Mutational study of an antibody Fv against a PqqD family protein

The target was a PqqD family protein from Lachnospiraceae: MSKYLNSDGYQREKKKYRIKPGYILREIAGEYVIVPVGAESKSPLENTVMAPNGSAVFIWKHFEEPSTLEDVVVQGMLEYDVTEDRMRRSVENFVTDALNYKILEEVE

The starting Fv, with heavy (HC) and light (LC) chains each numbered sequentially, was: VH: QVQLQESGPGLVKPSETLSLTCTVSGYSIGSRHLWGWIRQPPGKGLEWIGSILGSTYKFYNPSLKTRVTISVDTSKNQFSLKLSSVTAADTAVYYCARIAPVRRKPGSRFRFVIDIWGQGTMVTVSS VL: QSALTQPPSASGSPGQSVTISCTGTSSDVELLDYVSWYQQHPGKAPKLMIYEVSKRPSGVPDRFSGSKSGNTASLTVSGLQAEDEADYYCSSQTGRYLTVFGGGTKLTVL

Predicted structure:
Amino acid sequence: MSKYLNSDGYQREKKKYRIKPGYILREIAGEYVIVPVGAESKSPLENTVMAPNGSAVFIWKHFEEPSTLEDVVVQGMLEYDVTEDRMRRSVENFVTDALNYKILEEVE
Amino acid sequence: QVQLQESGPGLVKPSETLSLTCTVSGYSIGSRHLWGWIRQPPGKGLEWIGSILGSTYKFYNPSLKTRVTISVDTSKNQFSLKLSSVTAADTAVYYCARIAPVRRKPGSRFRFVIDIWGQGTMVTVSS
Amino acid sequence: QSALTQPPSASGSPGQSVTISCTGTSSDVELLDYVSWYQQHPGKAPKLMIYEVSKRPSGVPDRFSGSKSGNTASLTVSGLQAEDEADYYCSSQTGRYLTVFGGGTKLTVL
């Protein structure tokens, strides 16, 4: 994860991700959970109720439309008073987790 | 208050590298703004060259990106432009700029506006 | 080809209003939501006059106003004064981070 938005990181900047249609964030009792919606509700994500923190909610919302990791990191650096490395790590961790739970998908 | 000043050679030979520095006073170059370069050939319009956020995130005009490098030196509160392999078509006034994030509503994606311009420096490419 | 097109010139007499157009040529539906306008006097750096279509930075007189309708953003200069004679550029962004300028409009005060 050393190269974003430069000539050497060009390959990674082409991948876009979005939250899969049919998932929403809801606030319940002061915590956020991911809720599947749609015709065939797989009611709970088995063993996987995510409780995203404040920055994870921000990252989620920026992936509601197709976006690259670069885009979300840059937007986060403008939103928060954080270092480049901290923001990048947060976005990377979100993407890794959300792909593993099949909530996020790669798009063209 | 906040001021940007370009510096560098006014004459560059064809095929060499144009190198400019922008010194920022009255504001730390740190987070929450982008820093950029714009040029204007004599008698012509404005052309955005590129911008940088932090030290890593660089955005370049596709027509120039193979020849452009923008970098930041936070210890000197400066950022720089290098444009390689210049020709007479690169003769222009070069401006450095501070680029501010703007958005219509909370939660929407930031877009950008140039809120502060340097004075401009003329660079001539000639033998 | 620029994503933003301006007429090359505009003119008006002192005290009148003049409108300079900026027409989008990109499919980006938000292109004209973030139009900014820059004034440039001869030999000087540009100065930000309008951002986000219609917002004025501090120090810009309220006789400068911006608007948009359909695929066209507009800068209106009312109560035209001799000092308003300058080049005017609209600007916005294509994609997410690429800045574009219109070709510029030379405003002449008759």
């Amino acid at each position: 994860m050393s190269k974003y938005l430069n000539s050497d990181g060009y390959q990674r900047e082409k991948k876009k991700y979005r939250i899969k249609p049919g998932y929403i964030l809801r606030e319940i009792a002061g915590e956020y959970v991911i809720v599947p919606v749609g015709a065939e509700s797989k009611s709970p994500l088995e063993n996987t109720v995510m409780a995203p923190n404040g920055s994870a909610v921000f990252i989620w919302k920026h992936f509601e439309e197709p976006s690259t990791l670069e885009d979300v990191v840059v937007q986060g650096m403008l939103e928060y008073d954080v270092t480049e490395d901290r923001m990048r790590r947060s976005v990377e961790n979100f993407v890794t987790d959300a792909l593993n739970y099949k909530i996020l998908e790669e798009v063209e | 208050q906040v001021q940007l000043q370009e510096s560098g050679p006014g004459l560059v030979k064809p095929s060499e590298t144009l190198s400019l520095t922008c010194t920022v006073s009255g504001y730390s170059i740190g987070s929450r703004h982008l820093w950029g370069w714009i040029r204007q050939p004599p008698g012509k319009g404005l052309e955005w060259i590129g911008s940088i956020l932090g030290s890593t995130y660089k955005f370049y005009n596709p027509s120039l990106k193979t020849r452009v490098t923008i970098s930041v030196d936070t210890s000197k509160n400066q950022f720089s432009l290098k444009l390689s392999s210049v020709t007479a078509a690169d003769t222009a006034v070069y401006y450095c700029a501070r680029i501010a994030p703007v958005r219509r509503k909370p939660g929407s994606r930031f877009r950008f506006v140039i809120d502060i311009w340097g004075q401009g420096t003329m660079v001539t490419v000639s033998s | 080809q620029s994503a933003l097109t301006q007429p090359p010139s505009a003119s008006g007499s002192p005290g009148q209003s003049v409108t300079i157009s900026c027409t989008g040529t990109s499919s980006d539906v938000e292109l004209l939501d973030y139009v900014s306008w820059y004034q440039q006097h001869p030999g000087k750096a540009p100065k930000l006059m309008i951002y986000e279509v219609s917002k004025r930075p501090s120090g810009v007189p309220d006789r400068f106003s911006g608007s948009k309708s359909g695929n066209t953003a507009s800068l209106t200069v009312s109560g035209l004064q001799a000092e308003d004679e300058a080049d005017y550029y609209c600007s916005s962004q294509t994609g997410r981070y690429l800045t574009v300028f219109g070709g510029g409009t030379k405003l002449t005060v008759l």

All structures and effects on binding described here were predicted by a model, and none was measured in the laboratory.

The first candidate, LC Y97→I, ranked worse than the starting design, which remained the current lead. The tyrosine, in CDR-L3, had hydrogen-bonded to target D71 and Q75 and rested against V74. Isoleucine made no lasting contact and the pose shifted, suggesting that a short aliphatic group could not replace a ring with a polar tip.

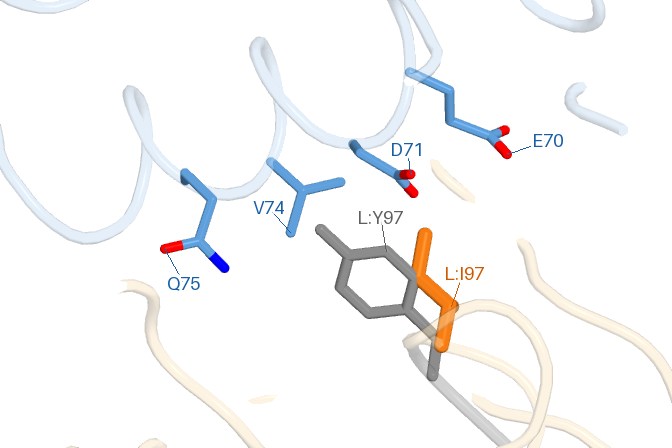
LC Y97→I, with the old side chain in gray, the new one in orange and target E70, D71, V74 and Q75 in blue. Only one of the repeated predictions is pictured each time, with dashes for its possible hydrogen bonds; some don't hold up in repeat predictions, and the text doesn't count them.

HC F59→L ranked better and became the current lead. In CDR-H2, leucine gave up the phenylalanine's contact with target V74, while HC Y57 gained a hydrogen bond to target E70. That bond may have helped, but packing was also lost elsewhere, so the contacts did not clearly explain the gain.

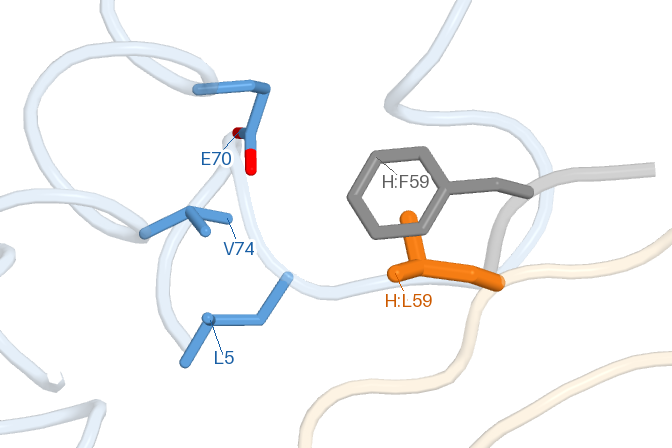
HC F59→L with target L5, E70 and V74.

Combining HC L34→M/R103→K/F110→Y with LC L32→F left the ranking about the same, and the mutations were not kept. In CDR-H3, lysine lost the arginine's salt bridge to target E79, whereas the new tyrosine packed against E79 and hydrogen-bonded to it. These changes may have offset each other. Neither HC M34 nor LC F32 steadily touched the target.

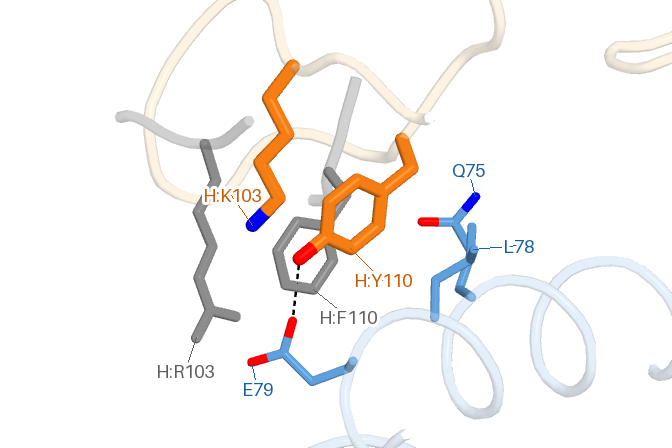
HC R103→K/F110→Y with target Q75, L78 and E79.

The candidate HC T56→S/L59→F/F112→Q/V113→A ranked better and was carried forward. Serine kept the hydrogen bond to target E84 and added one through its backbone, and the restored phenylalanine again met target V74. HC residue 112 lost its contact with target L78, while HC residue 113 stayed out of contact. The pose shifted, bringing HC S31 against target M77 and into hydrogen bonds with the backbone of Y80 and V82. No single mutation could be credited.

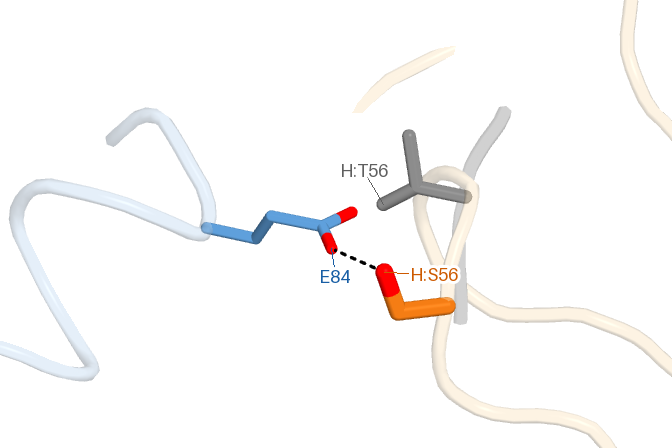
HC T56→S beside target E84.

With HC R103→M, the design ranked far worse than the current lead. Uncharged methionine could not keep the salt bridge to target E79. HC R104 took over that pairing in an altered pose, but HC S31 and P101 lost contacts. A positive charge here probably helped position the loop; the earlier lysine had preserved that charge, although among other mutations.

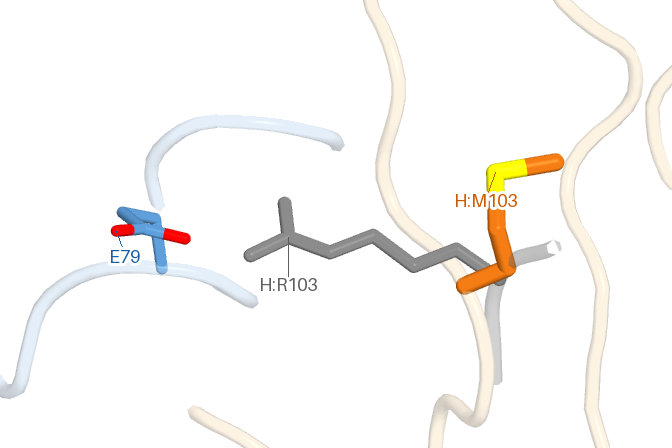
HC R103→M beside target E79.

HC F110→N also ranked far worse. The phenyl ring had lain across target Q75, L78 and E79, whereas asparagine only hydrogen-bonded to Q75. The HC R103 salt bridge and the contacts of HC R109 with target H62 disappeared too, suggesting that the ring braced CDR-H3 against the helix.

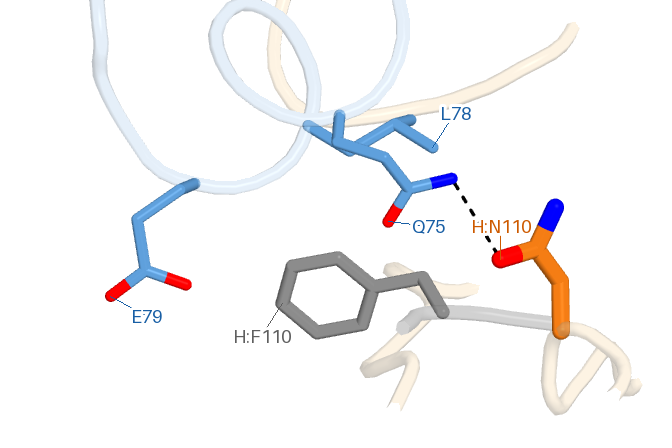
HC F110→N with target Q75, L78 and E79.

Introducing HC G54→R gave a far worse ranking. This CDR-H2 glycine had only grazed target M77 and E84. Arginine hydrogen-bonded to the backbone of target M77, Y80 and V82, but the pose moved and HC S31 lost contacts in the same region. The large side chain seemingly competed with an arrangement that already fitted.

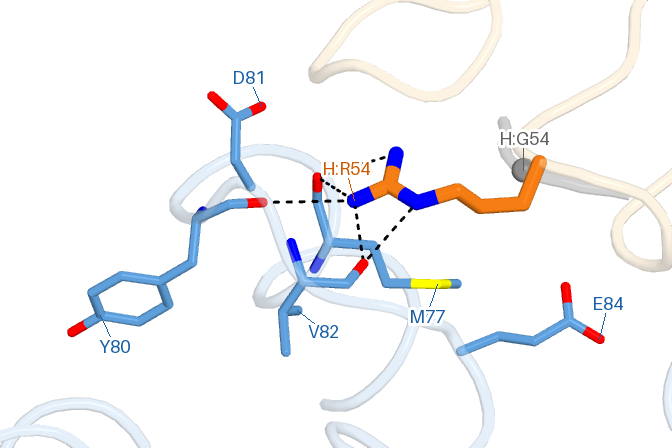
HC G54→R with target M77, Y80, D81, V82 and E84.

The mutation HC Y57→Q ranked far worse. The tyrosine, in CDR-H2, had covered target V73, V74, M77 and E84. Glutamine formed hydrogen bonds to target E70 and E84 but no longer packed against V73 or M77, and the shifted pose lacked the HC R103 salt bridge. Polar bonds were apparently a poor exchange for covering this hydrophobic patch.

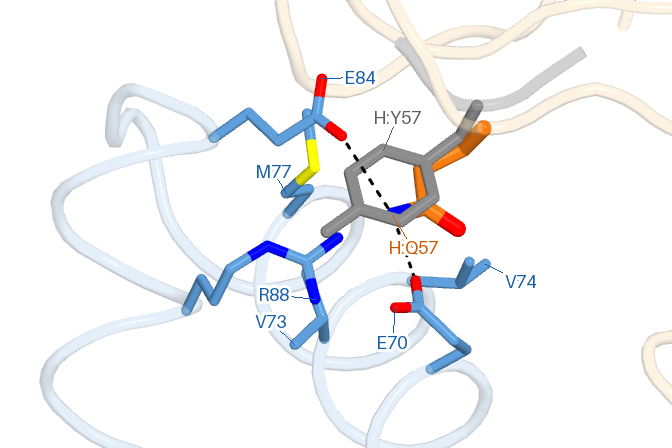
HC Y57→Q with target E70, V73, V74, M77 and E84.

LC Y97→H ranked worse than the current lead. Histidine retained a hydrogen bond to target D71 but lost the bond to Q75 and the packing against D71 and V74. Together with the isoleucine result, this suggested that the site favored tyrosine's combination of reach, ring surface and hydroxyl group.

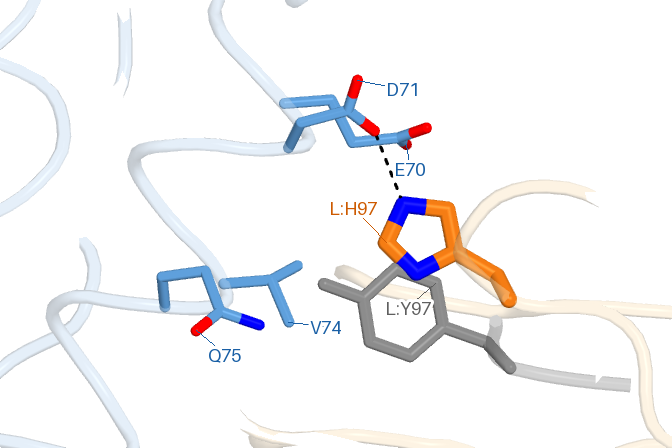
LC Y97→H with target E70, D71, V74 and Q75.

A better ranking followed HC L53→I, and this candidate became the current lead. Both isomers sat against target V74, M77 and L78, and the only new contact was between HC F59 and target E70. Isoleucine branches closer to the backbone and may have fitted CDR-H2 more snugly to this nonpolar surface, although the contacts alone did not establish why it helped.

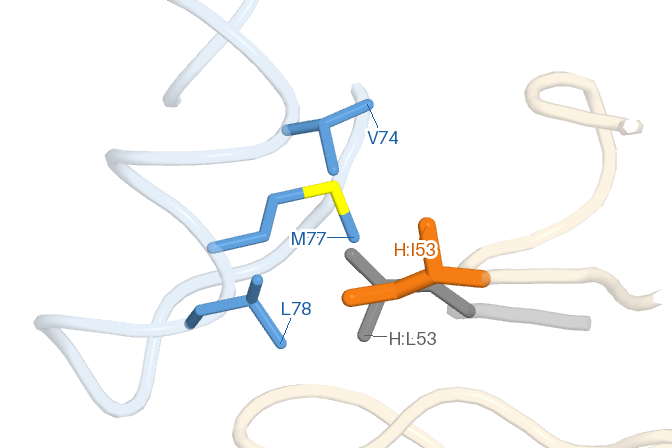
HC L53→I with target V74, M77 and L78.

HC R32→L ranked far worse. In CDR-H1, leucine kept the main-chain hydrogen bond with target M77 and still touched Y80 and D81, but lost the arginine's bond to the L78 backbone and its packing against E79. The pose changed, and HC R103 and R109 lost contacts as well. Arginine plausibly anchored the loop at the end of the target helix, where free carbonyl groups can accept hydrogen bonds.

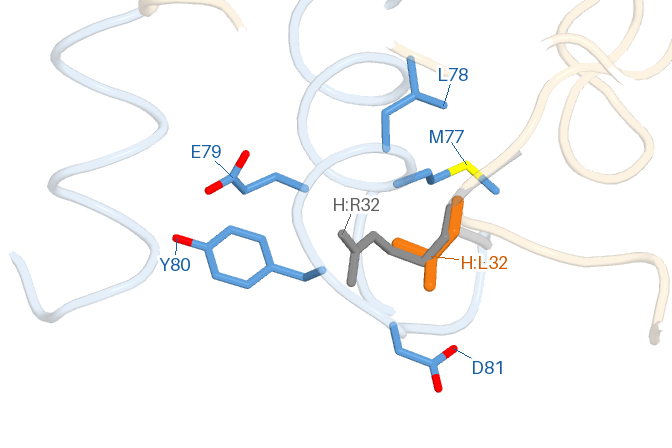
HC R32→L with target M77, L78, E79, Y80 and D81.

The candidate carrying HC F110→L ranked worse. Leucine still touched target L78, but the packing against Q75 and E79 and the main-chain hydrogen bond to Q75 were gone. Its penalty was milder than that of asparagine, consistent with a hydrophobic side chain doing part of the work of a broad aromatic ring.

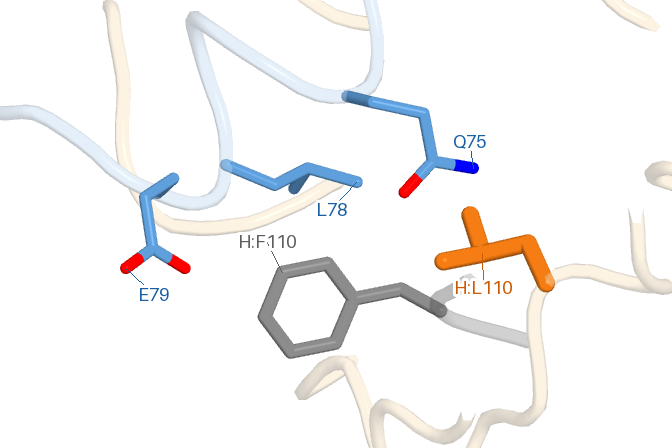
HC F110→L with target Q75, L78 and E79.

Together, HC Y57→R/R109→K/F110→I and LC R96→K ranked far worse. HC R57 formed salt bridges with target E13 and E84, but left M77 and approached the like-charged R88. Both lysines kept salt bridges to target D71, although HC K109 lost the hydrogen bonds to target H62 and S67. Neither it nor HC I110 packed against target Q75. Charge repulsion and the loss of aromatic rings may both have contributed, but their effects could not be separated.

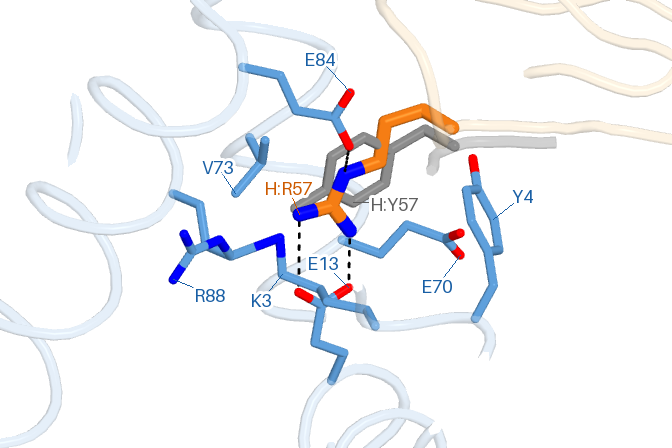
HC Y57→R with target E13, E70, V73, E84 and R88.

HC G30→E/G54→V/R109→K with LC Y97→F likewise ranked far worse. The model could not place this candidate reliably, so its contacts were unknown. The mutations removed the HC R109 guanidinium and the LC Y97 hydroxyl, both from residues that had engaged target D71, and replaced glycines that had made little or no contact. Any of these changes might have been responsible.

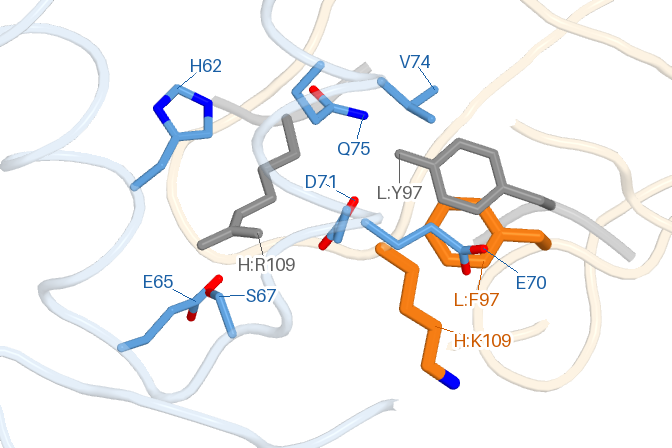
HC R109→K and LC Y97→F, overlaid on the current lead's pose, with target H62, S67, D71, V74 and Q75.

HC S55→A ranked about level with the current lead and was not adopted. Alanine lost the side-chain hydrogen bond to target E84 but kept the one from its backbone, suggesting that the hydroxyl was dispensable.

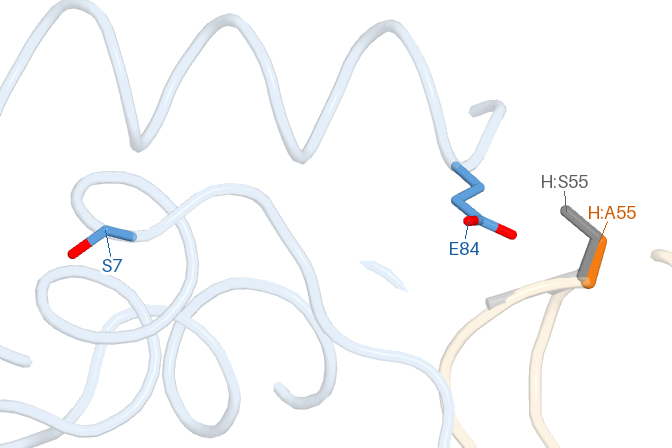
HC S55→A with target S7 and E84.

The best design overall carried HC L53→I/T56→S/F112→Q/V113→A, with HC F59 restored and the LC unchanged. It ranked far better than the start, and its interface was predicted with confidence.

Its sequence was: VH: QVQLQESGPGLVKPSETLSLTCTVSGYSIGSRHLWGWIRQPPGKGLEWIGSIIGSSYKFYNPSLKTRVTISVDTSKNQFSLKLSSVTAADTAVYYCARIAPVRRKPGSRFRQAIDIWGQGTMVTVSS VL: QSALTQPPSASGSPGQSVTISCTGTSSDVELLDYVSWYQQHPGKAPKLMIYEVSKRPSGVPDRFSGSKSGNTASLTVSGLQAEDEADYYCSSQTGRYLTVFGGGTKLTVL

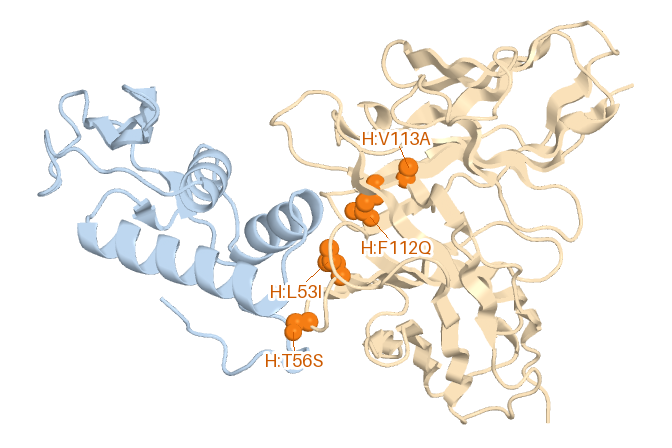
The final complex, with the target in pale blue, the binder in pale orange and side chains differing from the start as orange spheres.

Overall, the predictions favored a binder that covered the hydrophobic helical face formed by target V73, V74, M77 and L78 and met the surrounding acidic residues with complementary groups. At the center, they preferred isoleucine at HC 53 and aromatic rings at HC 57 and 110, with tyrosine at LC 97 linking target D71, V74 and Q75. At the rim, they favored arginine at HC 32 for the end of the helix and a positive charge at HC 103 for target E79. HC R109 and LC R96 paired with target D71, although neither was mutated alone. Small residues at HC 55 and 56 offered backbone hydrogen bonds to target E84, while HC S31 engaged the target loop from Y80 to V82.

The predictions disfavored replacing the rings at HC 57, HC 110 and LC 97 with smaller or nonaromatic side chains, making HC 32 or 103 nonpolar, and adding bulk at HC G54. New hydrogen bonds or salt bridges did not improve predicted binding when they came at the expense of the packing around target M77.